Mutating a nanobody against a metal-sensitive repressor

The target is a metal-sensitive transcriptional repressor from Thermosporothrix, possibly just one domain of it.

Target sequence: MKEQERYEYLRRQIRKECKRIRQLLRDGVTPEHARTIRRCNQRIAQCVLQLDQCIGRDRTDDILARIYIRLGLVNVNVRSLTPSVIAEIHE

Starting nanobody, numbered sequentially rather than by an antibody scheme: QVQLVESGGGLVQAGGSLRLSCAASGSIDTLFVVGWYRQAPGKQREVVATSRLLGATNYADSVKGRFTISRDNDKNTVDLQMNNLKPEDTADYYCRAAELNRDGSLKTYWGQGTQVTVSS

Folding the sequences together gives this model.
């Protein structure tokens, strides 16, 4: 019961941050937007660590993949971003 | 079909550094997850560091602050910079990539591994 509620909460938080990243990417990636994306990714990383402990890495990756597909994040052309923006996003 | 080849392993003194590289046959920018795992003798394979497409970098607690995963688009490699190495870091290190299919499934590829030995 408590484990299922924690699982659902972590999924919702990850999806929320991914939506924010999607919007920032749609707005055009400035240095400020890249820093904001990095902060979103840091929050996602903390949620992912907790999910890994609950359900393991493979199932956690599946959840993130489904979120990326539903939000259209897999369609982003990463190669059109500058190297400095890419580095900031992945920090 | 993605092929992964690791390099950079070897013998190093405690406190030393190594840089592992994982060369990919396809573009690493389009892979959903790339990362490094390790397996010490008699232990289960464990995650060391991962990098998600447009996303978070995650590290095992035991390596935070000492290891850095990075992508090198010029060399098309996923690198693991390992600093302040300890004997407990001794393991076979494996590169992993996950390719996201259009139906939402993940296809995982593993390299053959590179040995890291840290002596005291």
């Amino acid at each position: 019961m408590k484990e299922q509620e924690r699982y659902e909460y972590l999924r919702r938080q990850i999806r929320k941050e991914c939506k924010r990243i999607r919007q920032l990417l749609r707005d055009g990636v400035t240095p400020e937007h890249a820093r904001t994306i990095r902060r979103c990714n840091q929050r996602i990383a903390q949620c992912v660590l907790q999910l890994d402990q609950c359900i393991g890495r493979d199932r956690t990756d599946d959840i993130l993949a489904r979120i990326y597909i539903r939000l259209g994040l897999v369609n982003v052309n990463v190669r059109s971003l500058t190297p400095s923006v890419i580095a900031e996003i992945h920090e | 079909q993605v092929q992964l080849v690791e390099s950079g392993g070897g013998l190093v003194q405690a406190g030393g550094s190594l840089r592992l590289s994982c060369a990919a046959s396809g573009s690493i920018d389009t892979l959903f997850v790339v990362g490094w795992y390790r397996q010490a003798p008699g232990k289960q394979r464990e995650v060391v560091a991962t990098s998600r497409l447009l996303g978070a970098t995650n590290y095992a607690d035991s390596v935070k602050g000492r290891f850095t995963i990075s992508r090198d688009n010029d060399k098309n490699t996923v690198d693991l910079q390992m600093n302040n190495l300890k004997p407990e870091d001794t393991a076979d290190y494996y590169c992993r990539a996950a390719e996201l299919n259009r139906d939402g499934s993940l296809k995982t590829y593993w390299g053959q591994g590179t040995q890291v030995t840290v002596s005291s």

Every structure and binding outcome here is a prediction, with no affinity measurement behind it.

1. What does L to I at position 106, in the binder's CDR3, do? The mutant is predicted to bind more weakly than the starting design. L106 rests against target D61 and A65, whereas the mutant cannot be placed reliably. Isoleucine is just as hydrophobic but branches nearer the backbone, so shape may matter on this helix. The starting design stays.

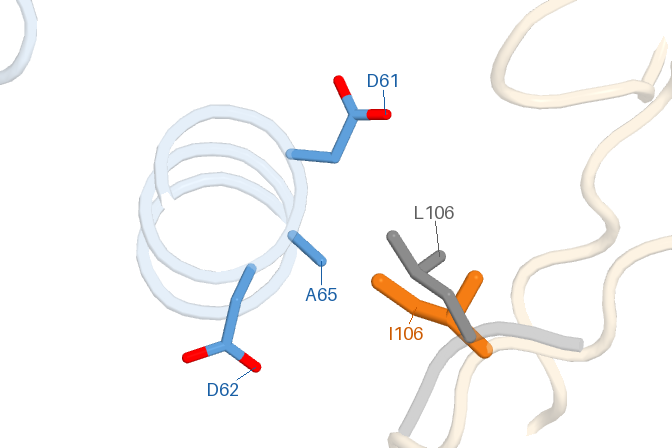
L to I at position 106 near target D61, D62 and A65, with the old side chain gray, the new one orange and target residues blue. Here and below, any dashes link polar atoms that lie close in one sampled model; the discussion ignores those that don't recur across predictions.

2. How does the binder fare with N to H at position 58 in CDR2 and R to K at position 96 in CDR3? Predicted binding is about unchanged. N58 only grazes target L49 and R57, while H58 lies against R57 and hydrogen-bonds to it. However, R96's salt bridge to target D61 gives way to a faint contact between K96 and target D58, and binder L54 leaves target V78. Gains and losses may cancel, and neither mutation is kept.

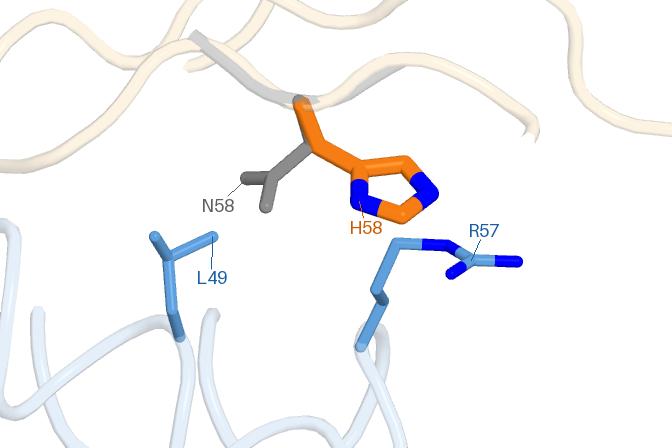
N to H at position 58 near target L49 and R57, with the old binder laid onto the new pose.

3. What about I to T at position 28 in CDR1, with A to V at position 56 in CDR2? By the model, this mutant is about as likely to bind as the starting design. I28 has no lasting target contact, and A56 sits against target A45. The mutant's placement is too uncertain to show what the new side chains do, and the pair is set aside.

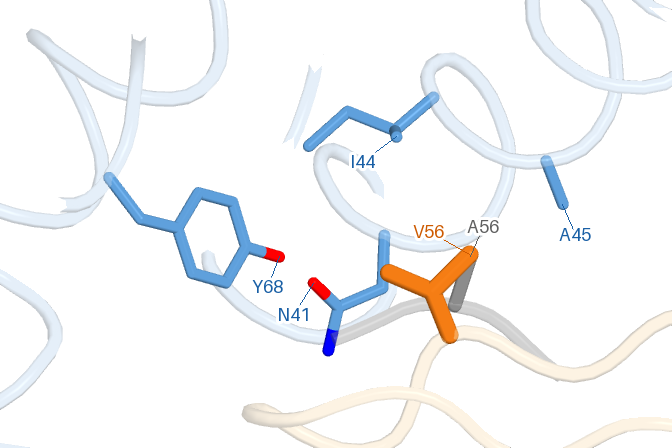
A to V at position 56 near target N41, I44, A45 and Y68.

4. What follows from R to H at position 52 and L to M at position 54, both in CDR2? Binding is predicted to weaken. R52 leans on target V48 and forms a salt bridge with D61, while L54 touches target V78. Histidine is shorter than arginine and mostly neutral, and methionine is more flexible than leucine. With no dependable pose, neither can be singled out, and both are dropped.

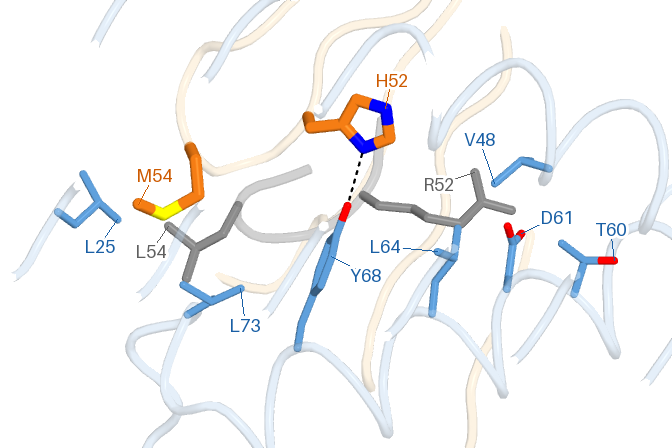
R to H at position 52 and L to M at position 54, with target residues including V48, D61, Y68 and L73.

5. How does R to T at position 96 in CDR3 turn out? The mutant is less likely to bind, by the model. A short, neutral threonine cannot reproduce arginine's salt bridge to target D61. No reliable pose emerges, but the result suggests that positive charge helps here, since the mutant carrying lysine held level. R96 stays.

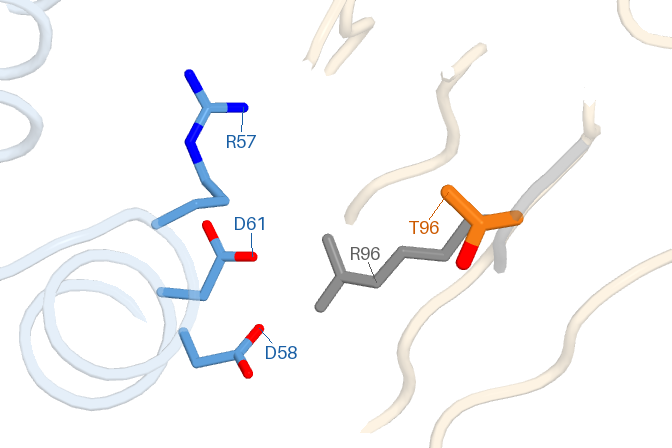
R to T at position 96 near target R57, D58 and D61, with the mutant laid onto the earlier pose.

6. What happens with D to Y at position 29 in CDR1 and A to E at position 56 in CDR2? The prediction is weaker binding. D29 makes no consistent target contact, and A56 meets target A45. Glutamate could be awkward against that small nonpolar residue, but the pose is uncertain and the tyrosine may also contribute. Neither is retained.

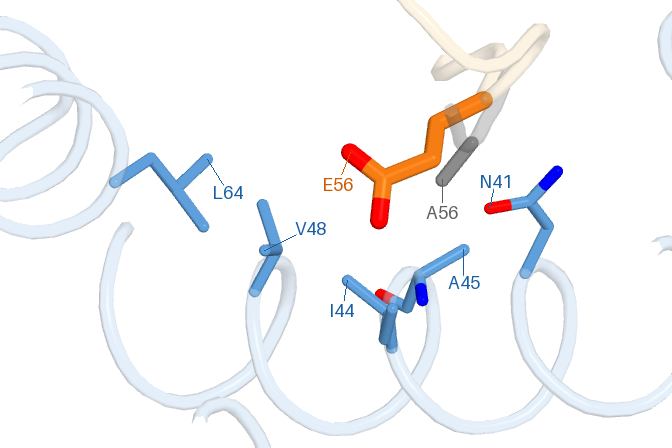
A to E at position 56 near target N41, I44, A45 and V48.

7. What is the effect of L to D at position 106 in CDR3? The model rates this mutant less likely to bind and cannot settle on its placement. Aspartate would put negative charge where leucine covers target D61 and A65, inviting repulsion from D61. Since isoleucine also fares worse, leucine's shape probably counts as well as its neutrality. L106 remains.

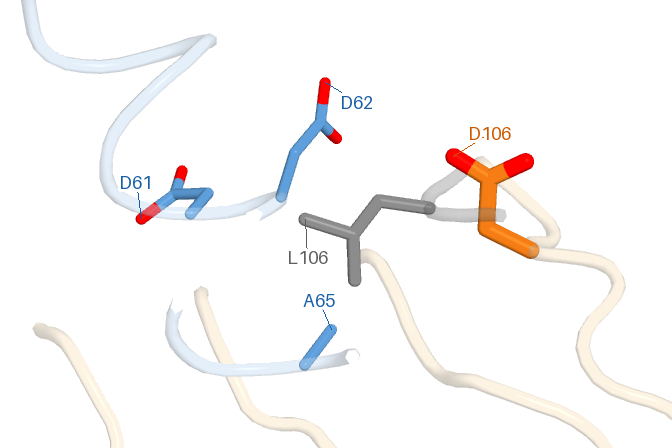
L to D at position 106 near target D61, D62 and A65.

8. How do T to Q at position 50 and A to Y at position 56, both in CDR2, work together? They are predicted to weaken binding. T50 just brushes target R57, and A56 sits against target A45. Both replacements are larger and might crowd the helices, though no trustworthy pose confirms this. The starting design remains the best design so far.

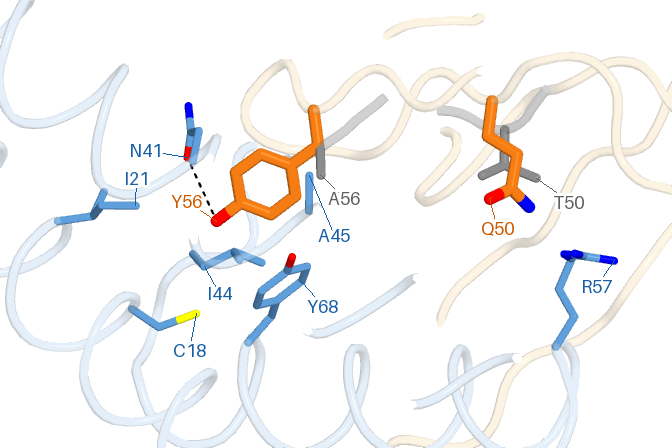
T to Q at position 50 and A to Y at position 56, with target residues including N41, I44, A45 and R57.

9. What comes of D to N at position 29 in CDR1? The mutant is predicted to bind more tightly and becomes the best design so far. Neither side chain touches the target steadily, so the effect appears indirect, perhaps through the removal of a negative charge. The binder shifts: its L54 backbone hydrogen-bonds to target N41, and its G55 and T57 backbones to target H90. Binder A56 and L100 lose their contacts with target A45 and A65, respectively.

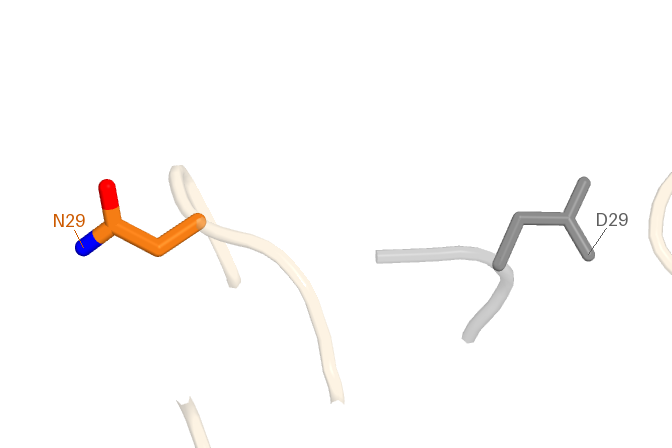
D to N at position 29, with the old binder laid onto the new pose and no target residue close enough to draw.

10. With N29 in place, what does R to D at position 52 in CDR2 do? The mutant is far less likely to bind, by the model. R52 now lies along target L64, a nonpolar contact that short, charged aspartate may struggle to replace in this arrangement. The mutant has no reliable pose to check that idea against, and it is not kept.

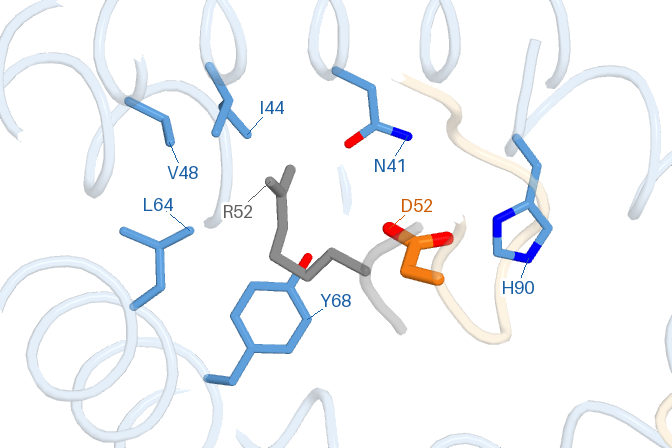
R to D at position 52 near target V48, L64 and Y68, with the mutant laid onto the earlier pose.

11. How do I to T at position 28 and A to V at position 56 fare on the N29 design? This time tighter binding is predicted, and both are carried forward. Position 28 still has no steady contact. A56 touches only target N41, while V56 also reaches I44 and A45, plausibly filling space along that helix. Binder T30, V33 and L53 gain contacts with target V74, D61 and Y68, respectively, as the hydrogen bonds to target H90 disappear. Valine offers the visible explanation, but is never tested alone.

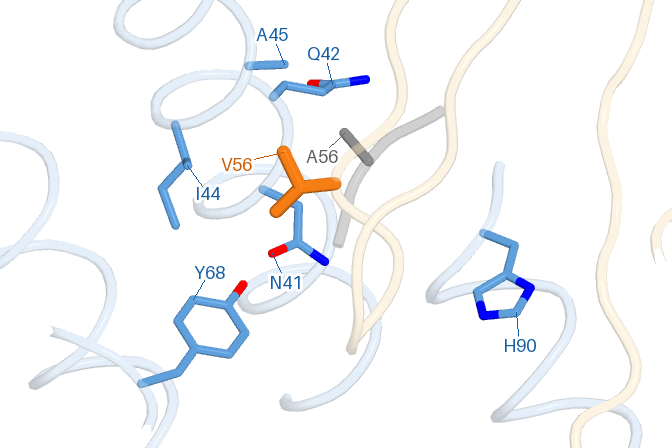
A to V at position 56 near target N41, I44 and A45.

12. What about L to T at position 54 in CDR2, with G to K at position 104 in CDR3? Predicted binding is much weaker, so both are discarded. L54 nestles against target Y68, L73 and V76, and its backbone hydrogen-bonds to N41. T54 keeps only Y68. K104 presses against target I69, which glycine hardly reaches, but the binder shifts and its L53 loses hold of Y68. Threonine may be too small and polar for this hydrophobic patch, though the lysine could share responsibility.

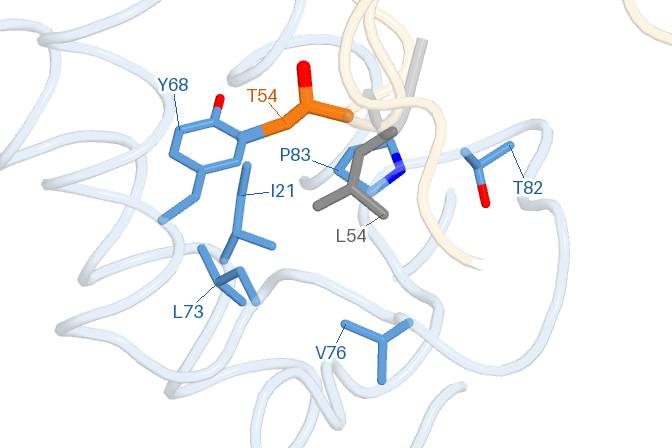
L to T at position 54, with target residues including Y68, L73 and V76.

13. What results from V to I at position 56 in CDR2 and R to F at position 96 in CDR3? By the model, binding becomes far less likely, and no dependable pose is found. V56 fits against target N41, I44 and A45, where isoleucine adds bulk. R96 now forms a salt bridge with target D58, which phenylalanine cannot do. The lost charge is a plausible cause, given the threonine result, but the two effects cannot be separated. Neither mutation is kept.

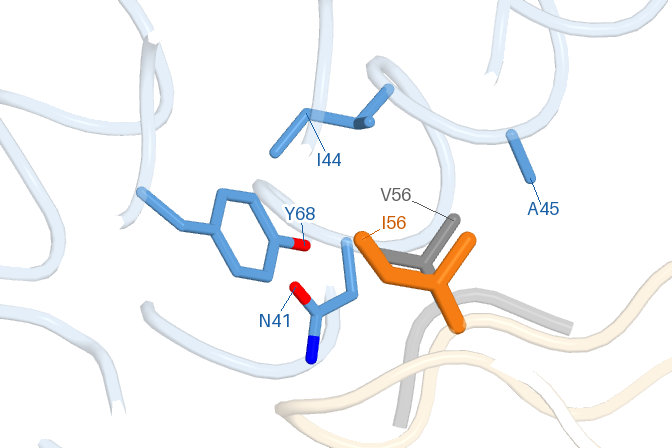
V to I at position 56 near target N41, I44, A45 and Y68.

14. What does R to D at position 52 do on the design carrying T28, N29 and V56? Here it is predicted to tighten binding, and it is adopted. R52 forms a salt bridge with target D61 but also sits near the positive target R57. In a shifted pose, D52 instead touches and hydrogen-bonds to target Y68. Binder T108 gains a hydrogen bond to target D58, although binder L53 loses its backbone bond to Y68 and binder R96 comes near R57. The contrast with mutant 10 suggests that aspartate's value depends on the surrounding residues and pose.

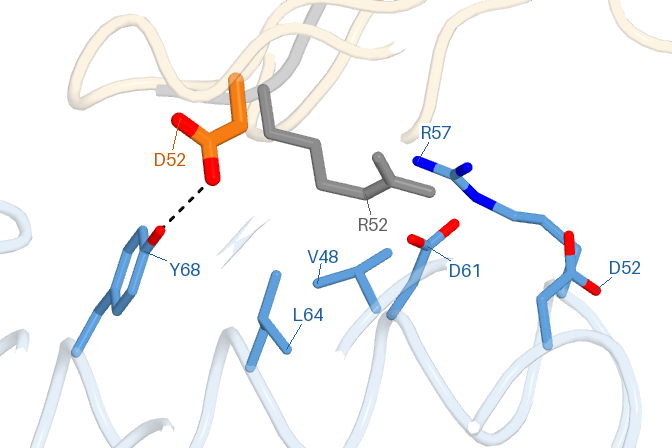
R to D at binder position 52, with target residues including R57, D61, L64 and Y68.

15. How does the binder respond to V to K at position 33 in CDR1 and T to Y at position 108 in CDR3? The mutant is more likely to bind, by the model, and becomes the best design so far. V33 only skims target R57 and D61, whereas K33 forms a salt bridge with D61. T108 hydrogen-bonds to target D58, while Y108 rests on D58 and hydrogen-bonds to D61. As the pose shifts, binder R96 moves away from R57 and gives up its bridge to D61, and binder L54 gains target I86. Both new side chains suit this acidic patch, so neither gets sole credit.

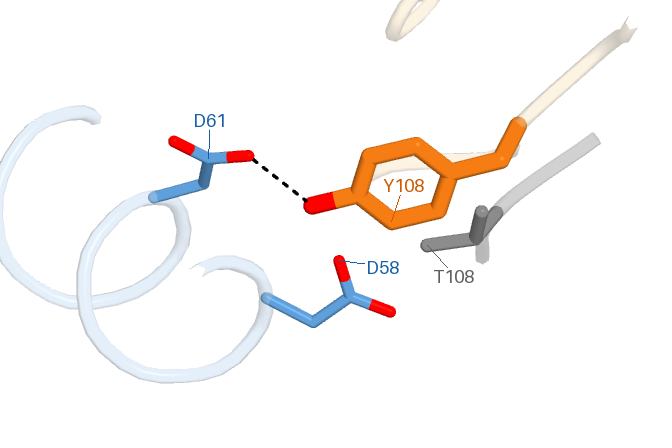
T to Y at position 108 near target D58 and D61.

16. What happens with L to F at position 54 and N to A at position 58, both in CDR2? The mutant is predicted to bind far more weakly, and its placement is unresolved. L54 fits among target Y68, L73 and I86, where a ring would need more room. N58 touches target A45 and L49 and hydrogen-bonds to the A45 backbone, a bond alanine's side chain cannot make. Both mutations are dropped.

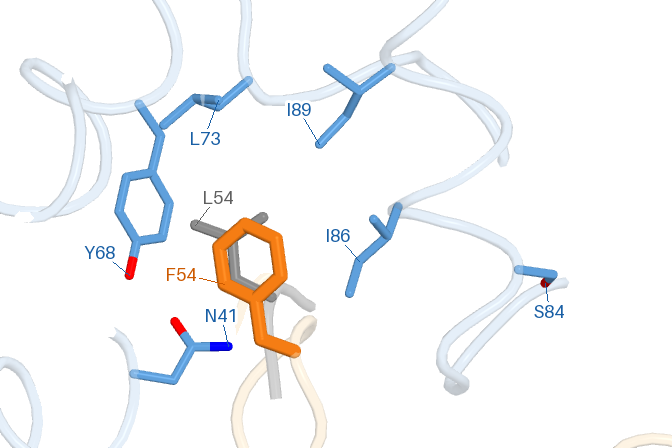
L to F at position 54 near target N41, Y68, L73 and I86.

17. And L to F at position 54 alone? It too is far less likely to bind, by the model, so phenylalanine is enough for a large predicted loss, and the effect of A58 remains unknown. There is again no reliable pose. The rigid ring may fit poorly among target Y68, L73 and I86, or disturb the backbone hydrogen bond to target N41. L54 stays.

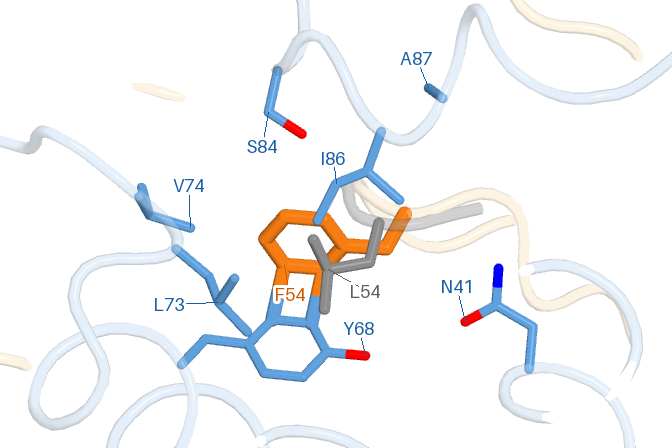
L to F at position 54, with target residues including N41, Y68, L73, V74 and I86.

The best design overall is mutant 15, carrying T28, N29, K33, D52, V56 and Y108. It is predicted to bind far more tightly than the starting design, and its modelled interface is confident.

Final sequence: QVQLVESGGGLVQAGGSLRLSCAASGSTNTLFKVGWYRQAPGKQREVVATSDLLGVTNYADSVKGRFTISRDNDKNTVDLQMNNLKPEDTADYYCRAAELNRDGSLKYYWGQGTQVTVSS

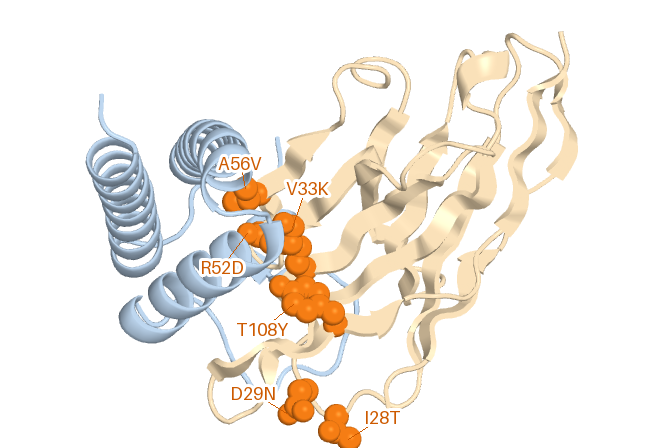
The final complex, with the target pale blue, the binder pale orange and side chains that differ from the start as orange spheres.

The predictions favor a binder that meets the target's acidic D58 and D61 with positive charges and hydrogen-bond donors, here R96, K33 and Y108. They favor nonpolar cover nearby: binder F32 over target L64, A65 and Y68, L106 over D61 and A65, and L100 over I69, V74 and V76.

In CDR2, they favor leucine at position 54 against target Y68, L73 and I86, with L53 beside it on Y68 and V74. Compact V56 suits target N41, I44 and A45, and N58 bonds to the A45 backbone. Aspartate at position 52 can bond to target Y68, but helps only once T28 and V56 have joined N29. Away from the contacts, asparagine is favored over aspartate at position 29.

The predictions argue against phenylalanine at 54, isoleucine or aspartate at 106, and removing the positive charge at 96. Threonine or methionine at 54 and residues larger than valine at 56 also look unfavorable, though these appear only alongside other mutations.